Student: The target is ArsN2, an arsenic resistance N-acetyltransferase from an unclassified Pseudoxanthomonas. Its sequence is: MTTIRFATEDDLPHLLALLKQSSLPTEDLVDADVAFLVADSDGTMAGVIGLQSFGTDALLRSLAVAADHRGQGLARRLVAELEAAARRRGIDTVYLLTQTAERFFLLQGFEALPRHEAPATLQASAEFRSLCPASAVCMRKRLTRSVA

The starting design, a 70-residue minibinder, is: MEELSYKLTRDGIYISVKYRDYVVRFRKEGDFIKASLYEKGKYKMSMRKKIKNRLKLVFLADRIINKYLR

The predicted pose of the binder on its target:
Amino acid sequence: MTTIRFATEDDLPHLLALLKQSSLPTEDLVDADVAFLVADSDGTMAGVIGLQSFGTDALLRSLAVAADHRGQGLARRLVAELEAAARRRGIDTVYLLTQTAERFFLLQGFEALPRHEAPATLQASAEFRSLCPASAVCMRKRLTRSVA
Amino acid sequence: MEELSYKLTRDGIYISVKYRDYVVRFRKEGDFIKASLYEKGKYKMSMRKKIKNRLKLVFLADRIINKYLR
């Protein structure tokens, strides 16, 4: 049984290990304000995703699924839980940069946009400035709310 | 390079790299945290960082060990 929840202090060593195993950036995490969700599969960390807030905008980053837990829809579940958490925090729009997963995120309702059209606060982030290649596709999803 | 593993302990963060073990200990100095790296009890190096969130300590330990091993 796999549960998705916010990371606690005790999760951080395993979370860091998973990011490094997935060749994802970790060097800015001491400085960045990232809330992490983890997928816990019977005491094993099966996945991670990060939400970095910039006012009412946010950056989806650090999405990883452990090799032995892939192919089970866990990445989709992590994105869905991140969107729910973002809504609860008053986030209006979630952005991301991706080299290889554009189609996956399109299926999650994200749309591509020119990188320079992202908010200035995100463009100043480490991810936009240096950690992701210039060739990465910028995508966004506007979080909808129930219409009365 | 060998996979790093981290363990939170009462006295700091224990880091294991194949045949070597390290400890990063933290001391609060005003608004700064001083992280000090030890190998088999011997001091190796320190970093200072302004940290307001204790959840960042693991990330600081990762930064110092990677700088030392570079």
């Amino acid at each position: 049984m796999t549960t998705i929840r916010f990371a606690t202090e005790d999760d951080l060593p395993h979370l860091l290990a998973l990011l490094k195993q997935s060749s994802l950036p970790t060097e800015d995490l001491v400085d960045a304000d990232v809330a992490f969700l983890v997928a816990d599969s019977d005491g094993t960390m099966a996945g991670v995703i990060g939400l970095q807030s910039f006012g009412t905008d946010a950056l989806l980053r650090s999405l990883a699924v452990a090799a032995d837990h892939r192919g089970q829809g866990l990445a989709r579940r992590l994105v869905a839980e991140l969107e729910a958490a973002a809504r609860r925090r008053g986030i209006d729009t979630v952005y991301l940069l991706t080299q290889t997963a554009e189609r996956f995120f399109l299926l999650q309702g994200f749309e591509a946009l020119p990188r320079h059209e992202a908010p200035a606060t995100l463009q100043a982030s480490a991810e936009f400035r240096s950690l992701c290649p210039a060739s990465a596709v910028c995508m966004r999803k506007r979080l909808t709310r129930s219409v009365a | 390079m060998e996979e790093l593993s981290y363990k939170l302990t009462r006295d700091g963060i224990y880091i294991s790299v194949k045949y070597r073990d390290y400890v990063v200990r933290f001391r609060k100095e005003g608004d700064f945290i001083k992280a000090s790296l030890y190998e088999k009890g011997k001091y190796k190096m320190s970093m200072r960082k302004k940290i307001k969130n204790r959840l960042k300590l693991v990330f600081l330990a990762d930064r110092i060990i990677n700088k030392y091993l570079r």

Where does it sit?

Tutor: On a mostly helical site, where the target's hydrophobic Leu12, Pro13, Leu16, Leu29, Val30 and Phe36 lie alongside its charged Glu9, Lys20 and Asp31. The structures and binding changes are all computed by a model, not measured. Each round is compared with the template, the best design so far.

Student: What does Arg63Val do in round one?

Tutor: In the binder's helix, Arg63 touches target Val30, salt-bridges to Asp31 and hydrogen-bonds to Glu27's backbone. The substitution is predicted to boost binding and enters the template. Valine keeps only the Val30 contact, which binder Lys49 now shares. A compact hydrophobic group may suit that spot.

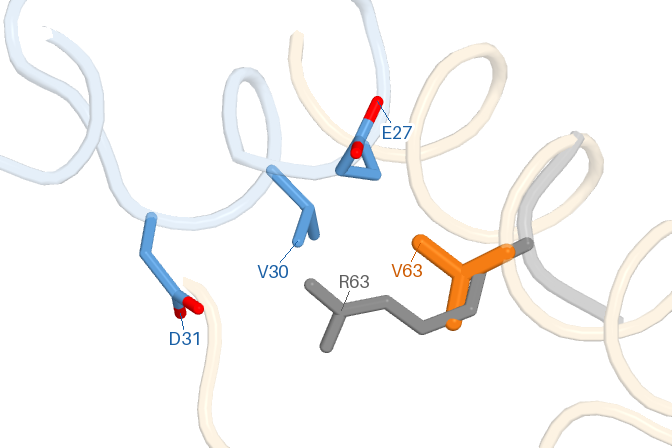
Arg63Val, with the old side chain gray, the new one orange, and target Glu27, Val30 and Asp31 blue. Each close-up shows one of several predicted models, with close polar atoms joined by dashes; only those that persist from model to model count as bonds in the text.

Student: And Glu3Pro, Lys56Ala and Asp62Ala together?

Tutor: Binder Glu3 has no stable partner. Helix residue Lys56 touches target Val30 and hydrogen-bonds to the Leu29 and Ala32 backbones, while binder Asp62 meets target Leu16, Lys20 and Thr26. The set is predicted to be severely damaging and is dropped. No reliable placement emerges, perhaps because polar anchors vanish, though no single substitution can be blamed.

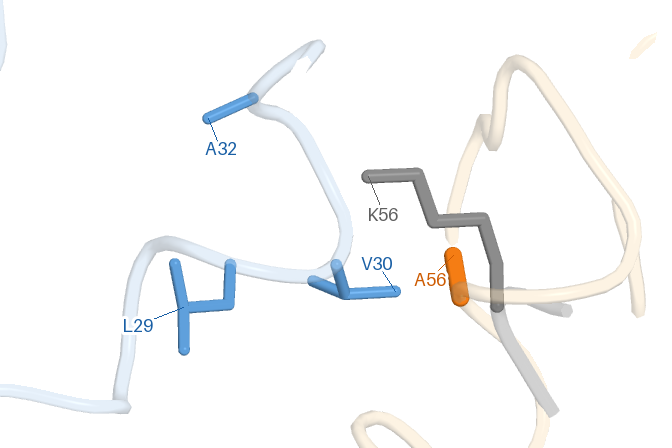
Lys56Ala beside target Leu29, Val30 and Ala32.

Student: What about Lys49Arg?

Tutor: From a binder strand, Lys49 touches target Val30 and pairs with Asp31. Arginine is predicted to diminish binding, so lysine stays. The new side chain only grazes Asp31, suggesting that positive charge alone is insufficient.

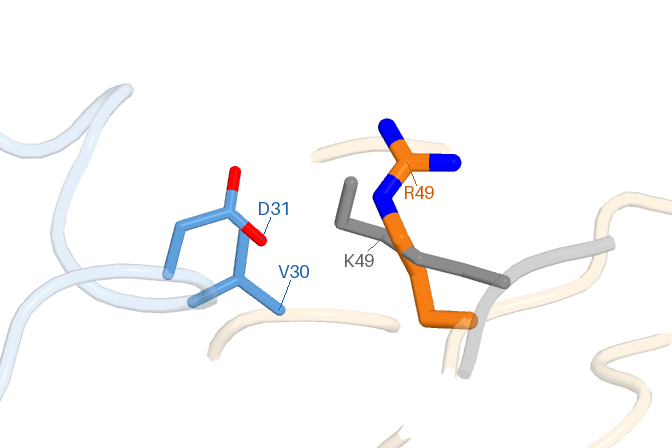
Lys49Arg near target Val30 and Asp31.

Student: How does Phe59Ile fare?

Tutor: Phe59 extends from the binder's helix against target Leu15, Leu16, Leu29, Val30 and Phe36. This is predicted to diminish binding sharply, and the template stands. The model finds no dependable pose; the smaller, branched isoleucine probably cannot fill that hydrophobic patch.

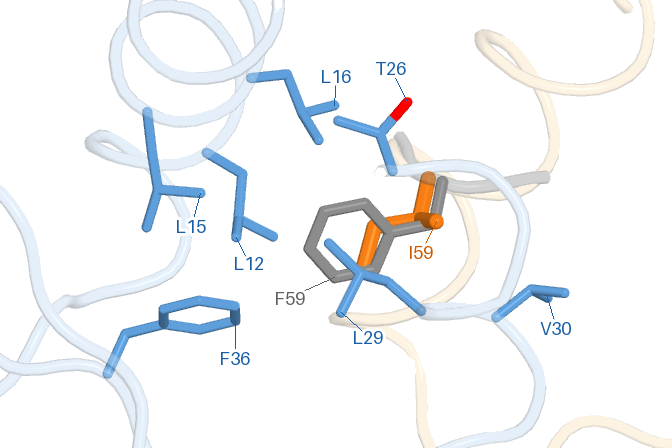
Phe59Ile among target residues including Leu16, Leu29 and Phe36.

Student: Suppose Phe59Ile comes with Arg54Lys and Leu55Ala?

Tutor: In the same helix as Phe59, Arg54 salt-bridges to target Glu9, and Leu55 rests on target Glu9 and Leu12. The trio is predicted to be very damaging and is discarded. Placement is again uncertain. Losing the ring could suffice, so we learn little about the other two.

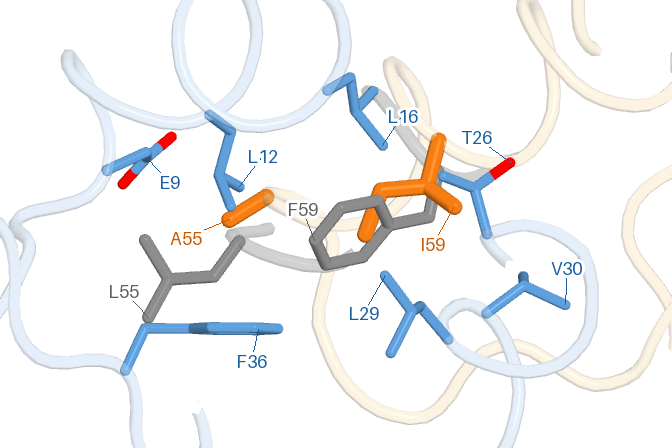
Phe59Ile and Leu55Ala with target residues including Glu9, Leu12 and Leu16.

Student: What happens with Asn66Tyr?

Tutor: Asn66, on the binder's helix, just brushes target Lys20. Tyrosine is predicted to diminish binding and is not kept. It finds no lasting contact, so its bulk seems to offer nothing.

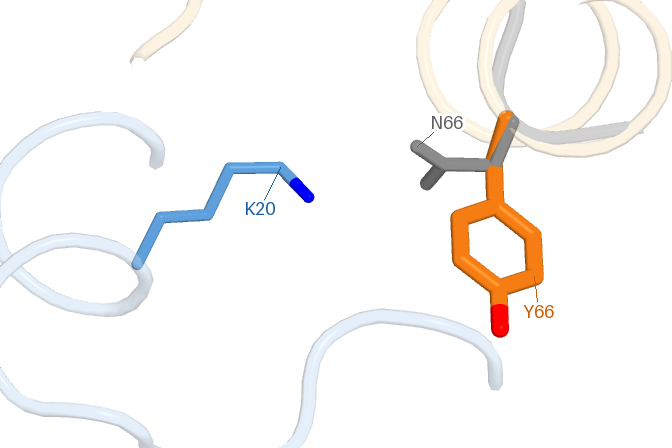
Asn66Tyr near target Lys20.

Student: And Tyr6Phe?

Tutor: Tyr6, on the binder's first strand, lies against target Pro13 and Leu16. Removing its hydroxyl is predicted to be advantageous, and Phe6 joins the template. It keeps both contacts and adds target Lys20, perhaps because a plain ring settles better against lysine's hydrocarbon stem.

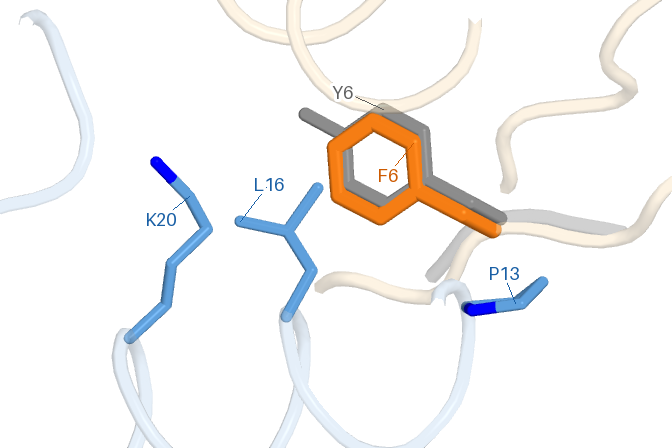
Tyr6Phe against target Pro13, Leu16 and Lys20.

Student: What does Glu3Ala do?

Tutor: Glu3 sits in a binder loop without a consistent target contact. Alanine is predicted to be damaging, so glutamate remains. It has no steady partner either, leaving the result unexplained by contacts.

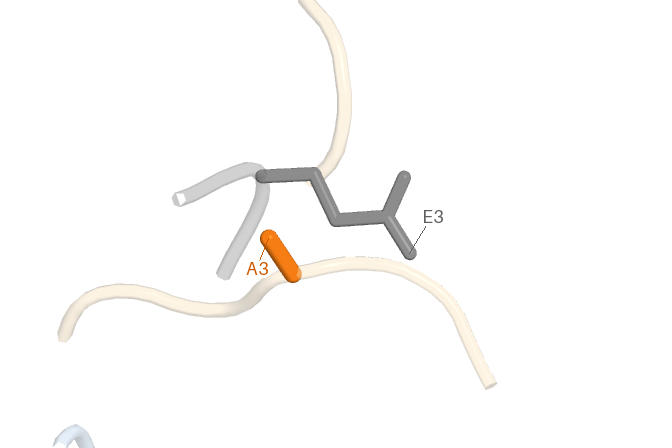
Glu3Ala, with no target residue close enough to draw.

Student: How about Leu4Trp, Lys49His and Leu60Tyr in round nine?

Tutor: The binder's loop residue Leu4 touches target Lys20, its Lys49 meets target Val30 and Asp31, and its helix residue Leu60 also touches Val30. Together these substitutions are predicted to boost binding greatly, and all enter the template. Trp4 lies against target Ala17 and Lys20, with a backbone hydrogen bond to Gln21. His49 contacts both earlier partners and hydrogen-bonds to Asp31, Tyr60 retains Val30, and binder Phe6 gains target Ala17. Broader packing may explain the gain, but the credit belongs to the set.

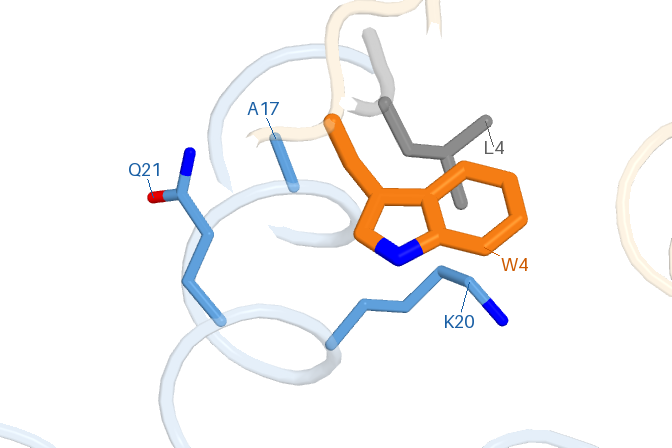
Leu4Trp beside target Ala17, Lys20 and Gln21.

Student: What comes of Glu2Asp, Val58Asn and Phe59Lys?

Tutor: Binder Glu2 skims target Gln21, binder Val58 touches target Leu12 and Pro13, and Phe59 occupies its hydrophobic patch. The combination is predicted to be highly damaging and is set aside. No trustworthy pose results. Polar groups plausibly suit this greasy surface poorly, though their effects cannot be separated.

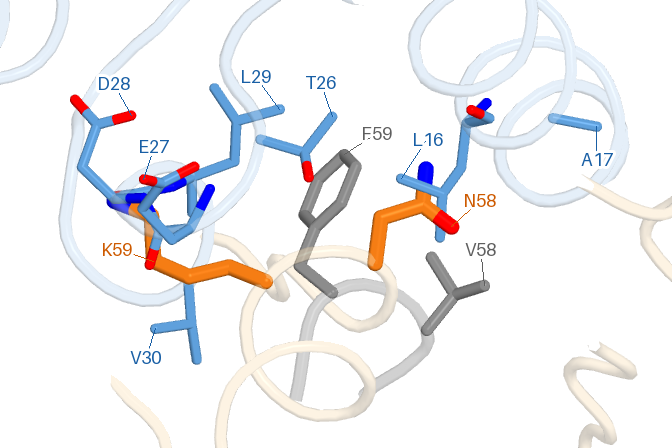
Phe59Lys and Val58Asn laid onto the template's pose, near target residues including Leu16, Leu29 and Val30.

Student: And Asp62Glu?

Tutor: Binder Asp62 touches target Leu16, salt-bridges to Lys20 and hydrogen-bonds to Thr26. Lengthening it is predicted to diminish binding greatly, so aspartate stays. Glutamate keeps those interactions, but binder Phe6 and Asn66 lose their contacts with Lys20. The extra carbon may disturb the arrangement around that lysine.

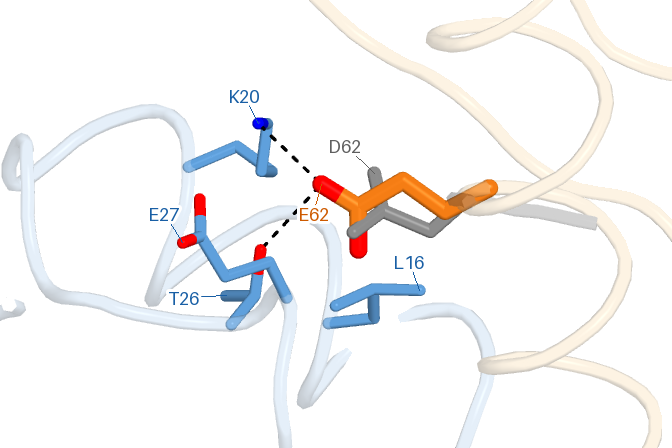
Asp62Glu with target Leu16, Lys20, Thr26 and Glu27.

Student: Where does Phe6Leu lead?

Tutor: Binder Phe6 now covers target Pro13, Leu16, Ala17 and Lys20. Leucine is predicted to be strongly damaging and is rejected. It keeps all but Lys20. Tyrosine also lacks that contact, which suggests that reaching the lysine matters.

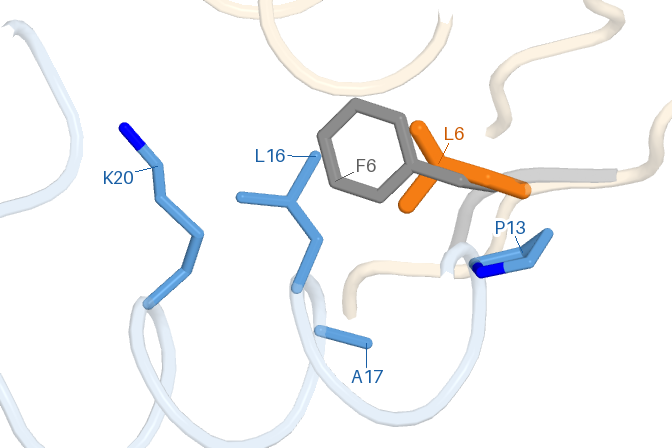
Phe6Leu against target Pro13, Leu16, Ala17 and Lys20.

Student: What about Glu3Asn?

Tutor: In this template, binder Glu3 grazes target Gln21. The substitution is predicted to be tolerated, with essentially no change, and the template stays as it is. Asparagine makes the same glancing contact, which probably contributes little.

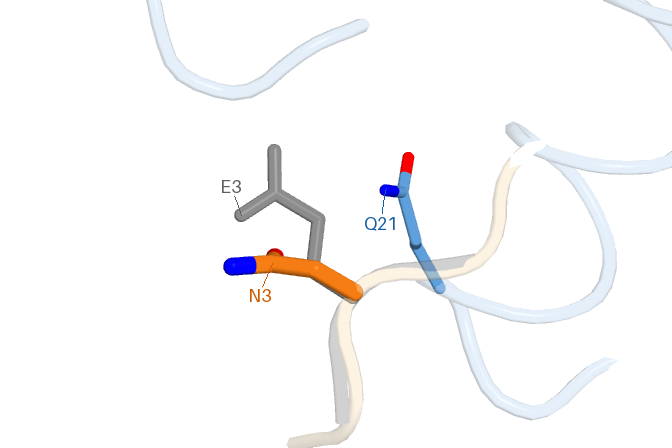
Glu3Asn near target Gln21.

Student: And His49Asn?

Tutor: Binder His49 sits against target Val30 and Asp31, hydrogen-bonding to the latter. Asparagine is predicted to diminish binding, so histidine is retained. Both contacts become faint, although binder Ile51 picks up Val30. As with arginine, a poorer fit to this pair is the likely cost.

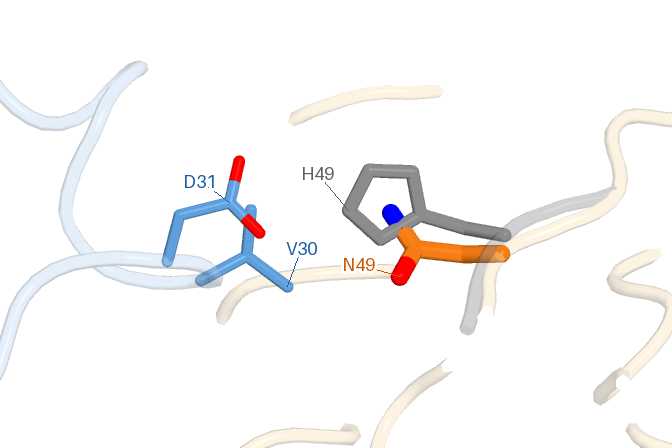
His49Asn beside target Val30 and Asp31.

Student: How do His49Phe, Tyr60Asp and Val63Ala fare together?

Tutor: All three original binder residues touch target Val30, and His49 also bonds to Asp31. Replacing them is predicted to diminish binding steeply, leaving the template unchanged. The binder has no convincing placement, possibly because the packing around Val30 and the hydrogen bond are disrupted together.

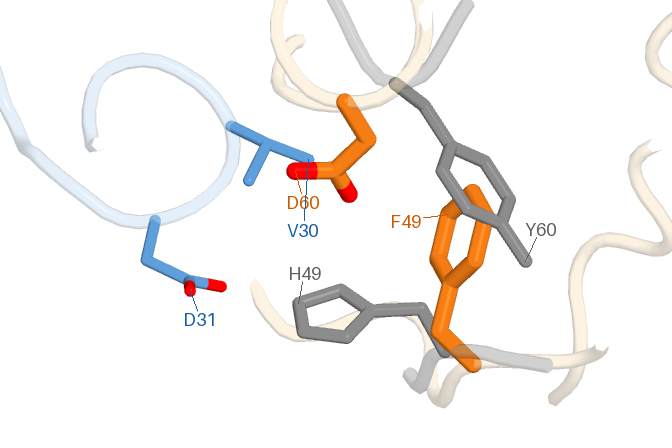
His49Phe and Tyr60Asp laid onto the template's pose, beside target Val30 and Asp31.

Student: What does Asn66Tyr do on this template?

Tutor: Here binder Asn66 hydrogen-bonds to target Lys20. Once more tyrosine is predicted to be damaging and is left out. It merely brushes target Glu27, so again the larger residue seems to give up Lys20 for little return.

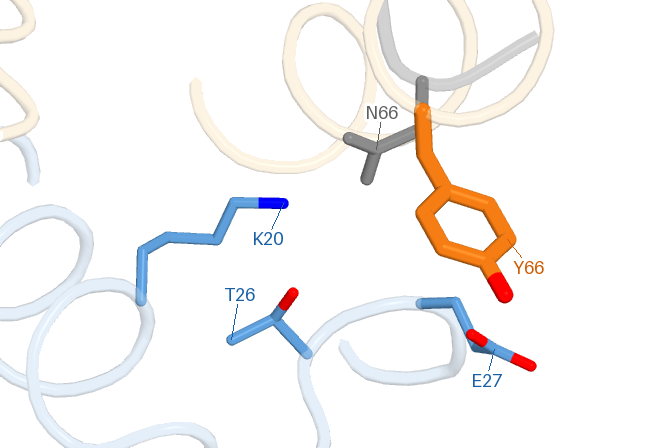
Asn66Tyr with target Lys20, Thr26 and Glu27.

Student: Which design is best overall?

Tutor: The template from round nine, carrying Leu4Trp, Tyr6Phe, Lys49His, Leu60Tyr and Arg63Val. It is predicted to bind far better than the start, with a confidently modelled interface: MEEWSFKLTRDGIYISVKYRDYVVRFRKEGDFIKASLYEKGKYKMSMRHKIKNRLKLVFYADVIINKYLR

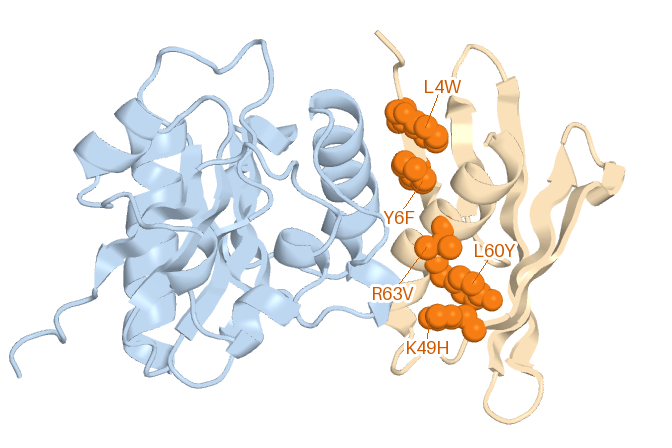
The final complex, with the target pale blue, the binder pale orange and side chains that differ from the start as orange spheres.

Student: So what does this target want from a binder?

Tutor: The predictions favor phenylalanine at binder positions 6 and 59, covering the hydrophobic surface around target Leu16. Around target Lys20, they favor the binder's short Asp62 and polar Asn66 alongside Phe6. Near target Val30 and Asp31, they favor a compact valine at 63 and a residue at 49 that both packs and makes a polar contact, such as histidine. Binder Trp4 and Tyr60 are supported only as part of a group, as is keeping Lys56 for backbone hydrogen bonds and Val58 for packing.

They argue against aliphatic replacements for either phenylalanine, a longer acid at 62, tyrosine at 66, and arginine or asparagine at 49. Preserving charge or hydrophobicity is not enough when the shape changes.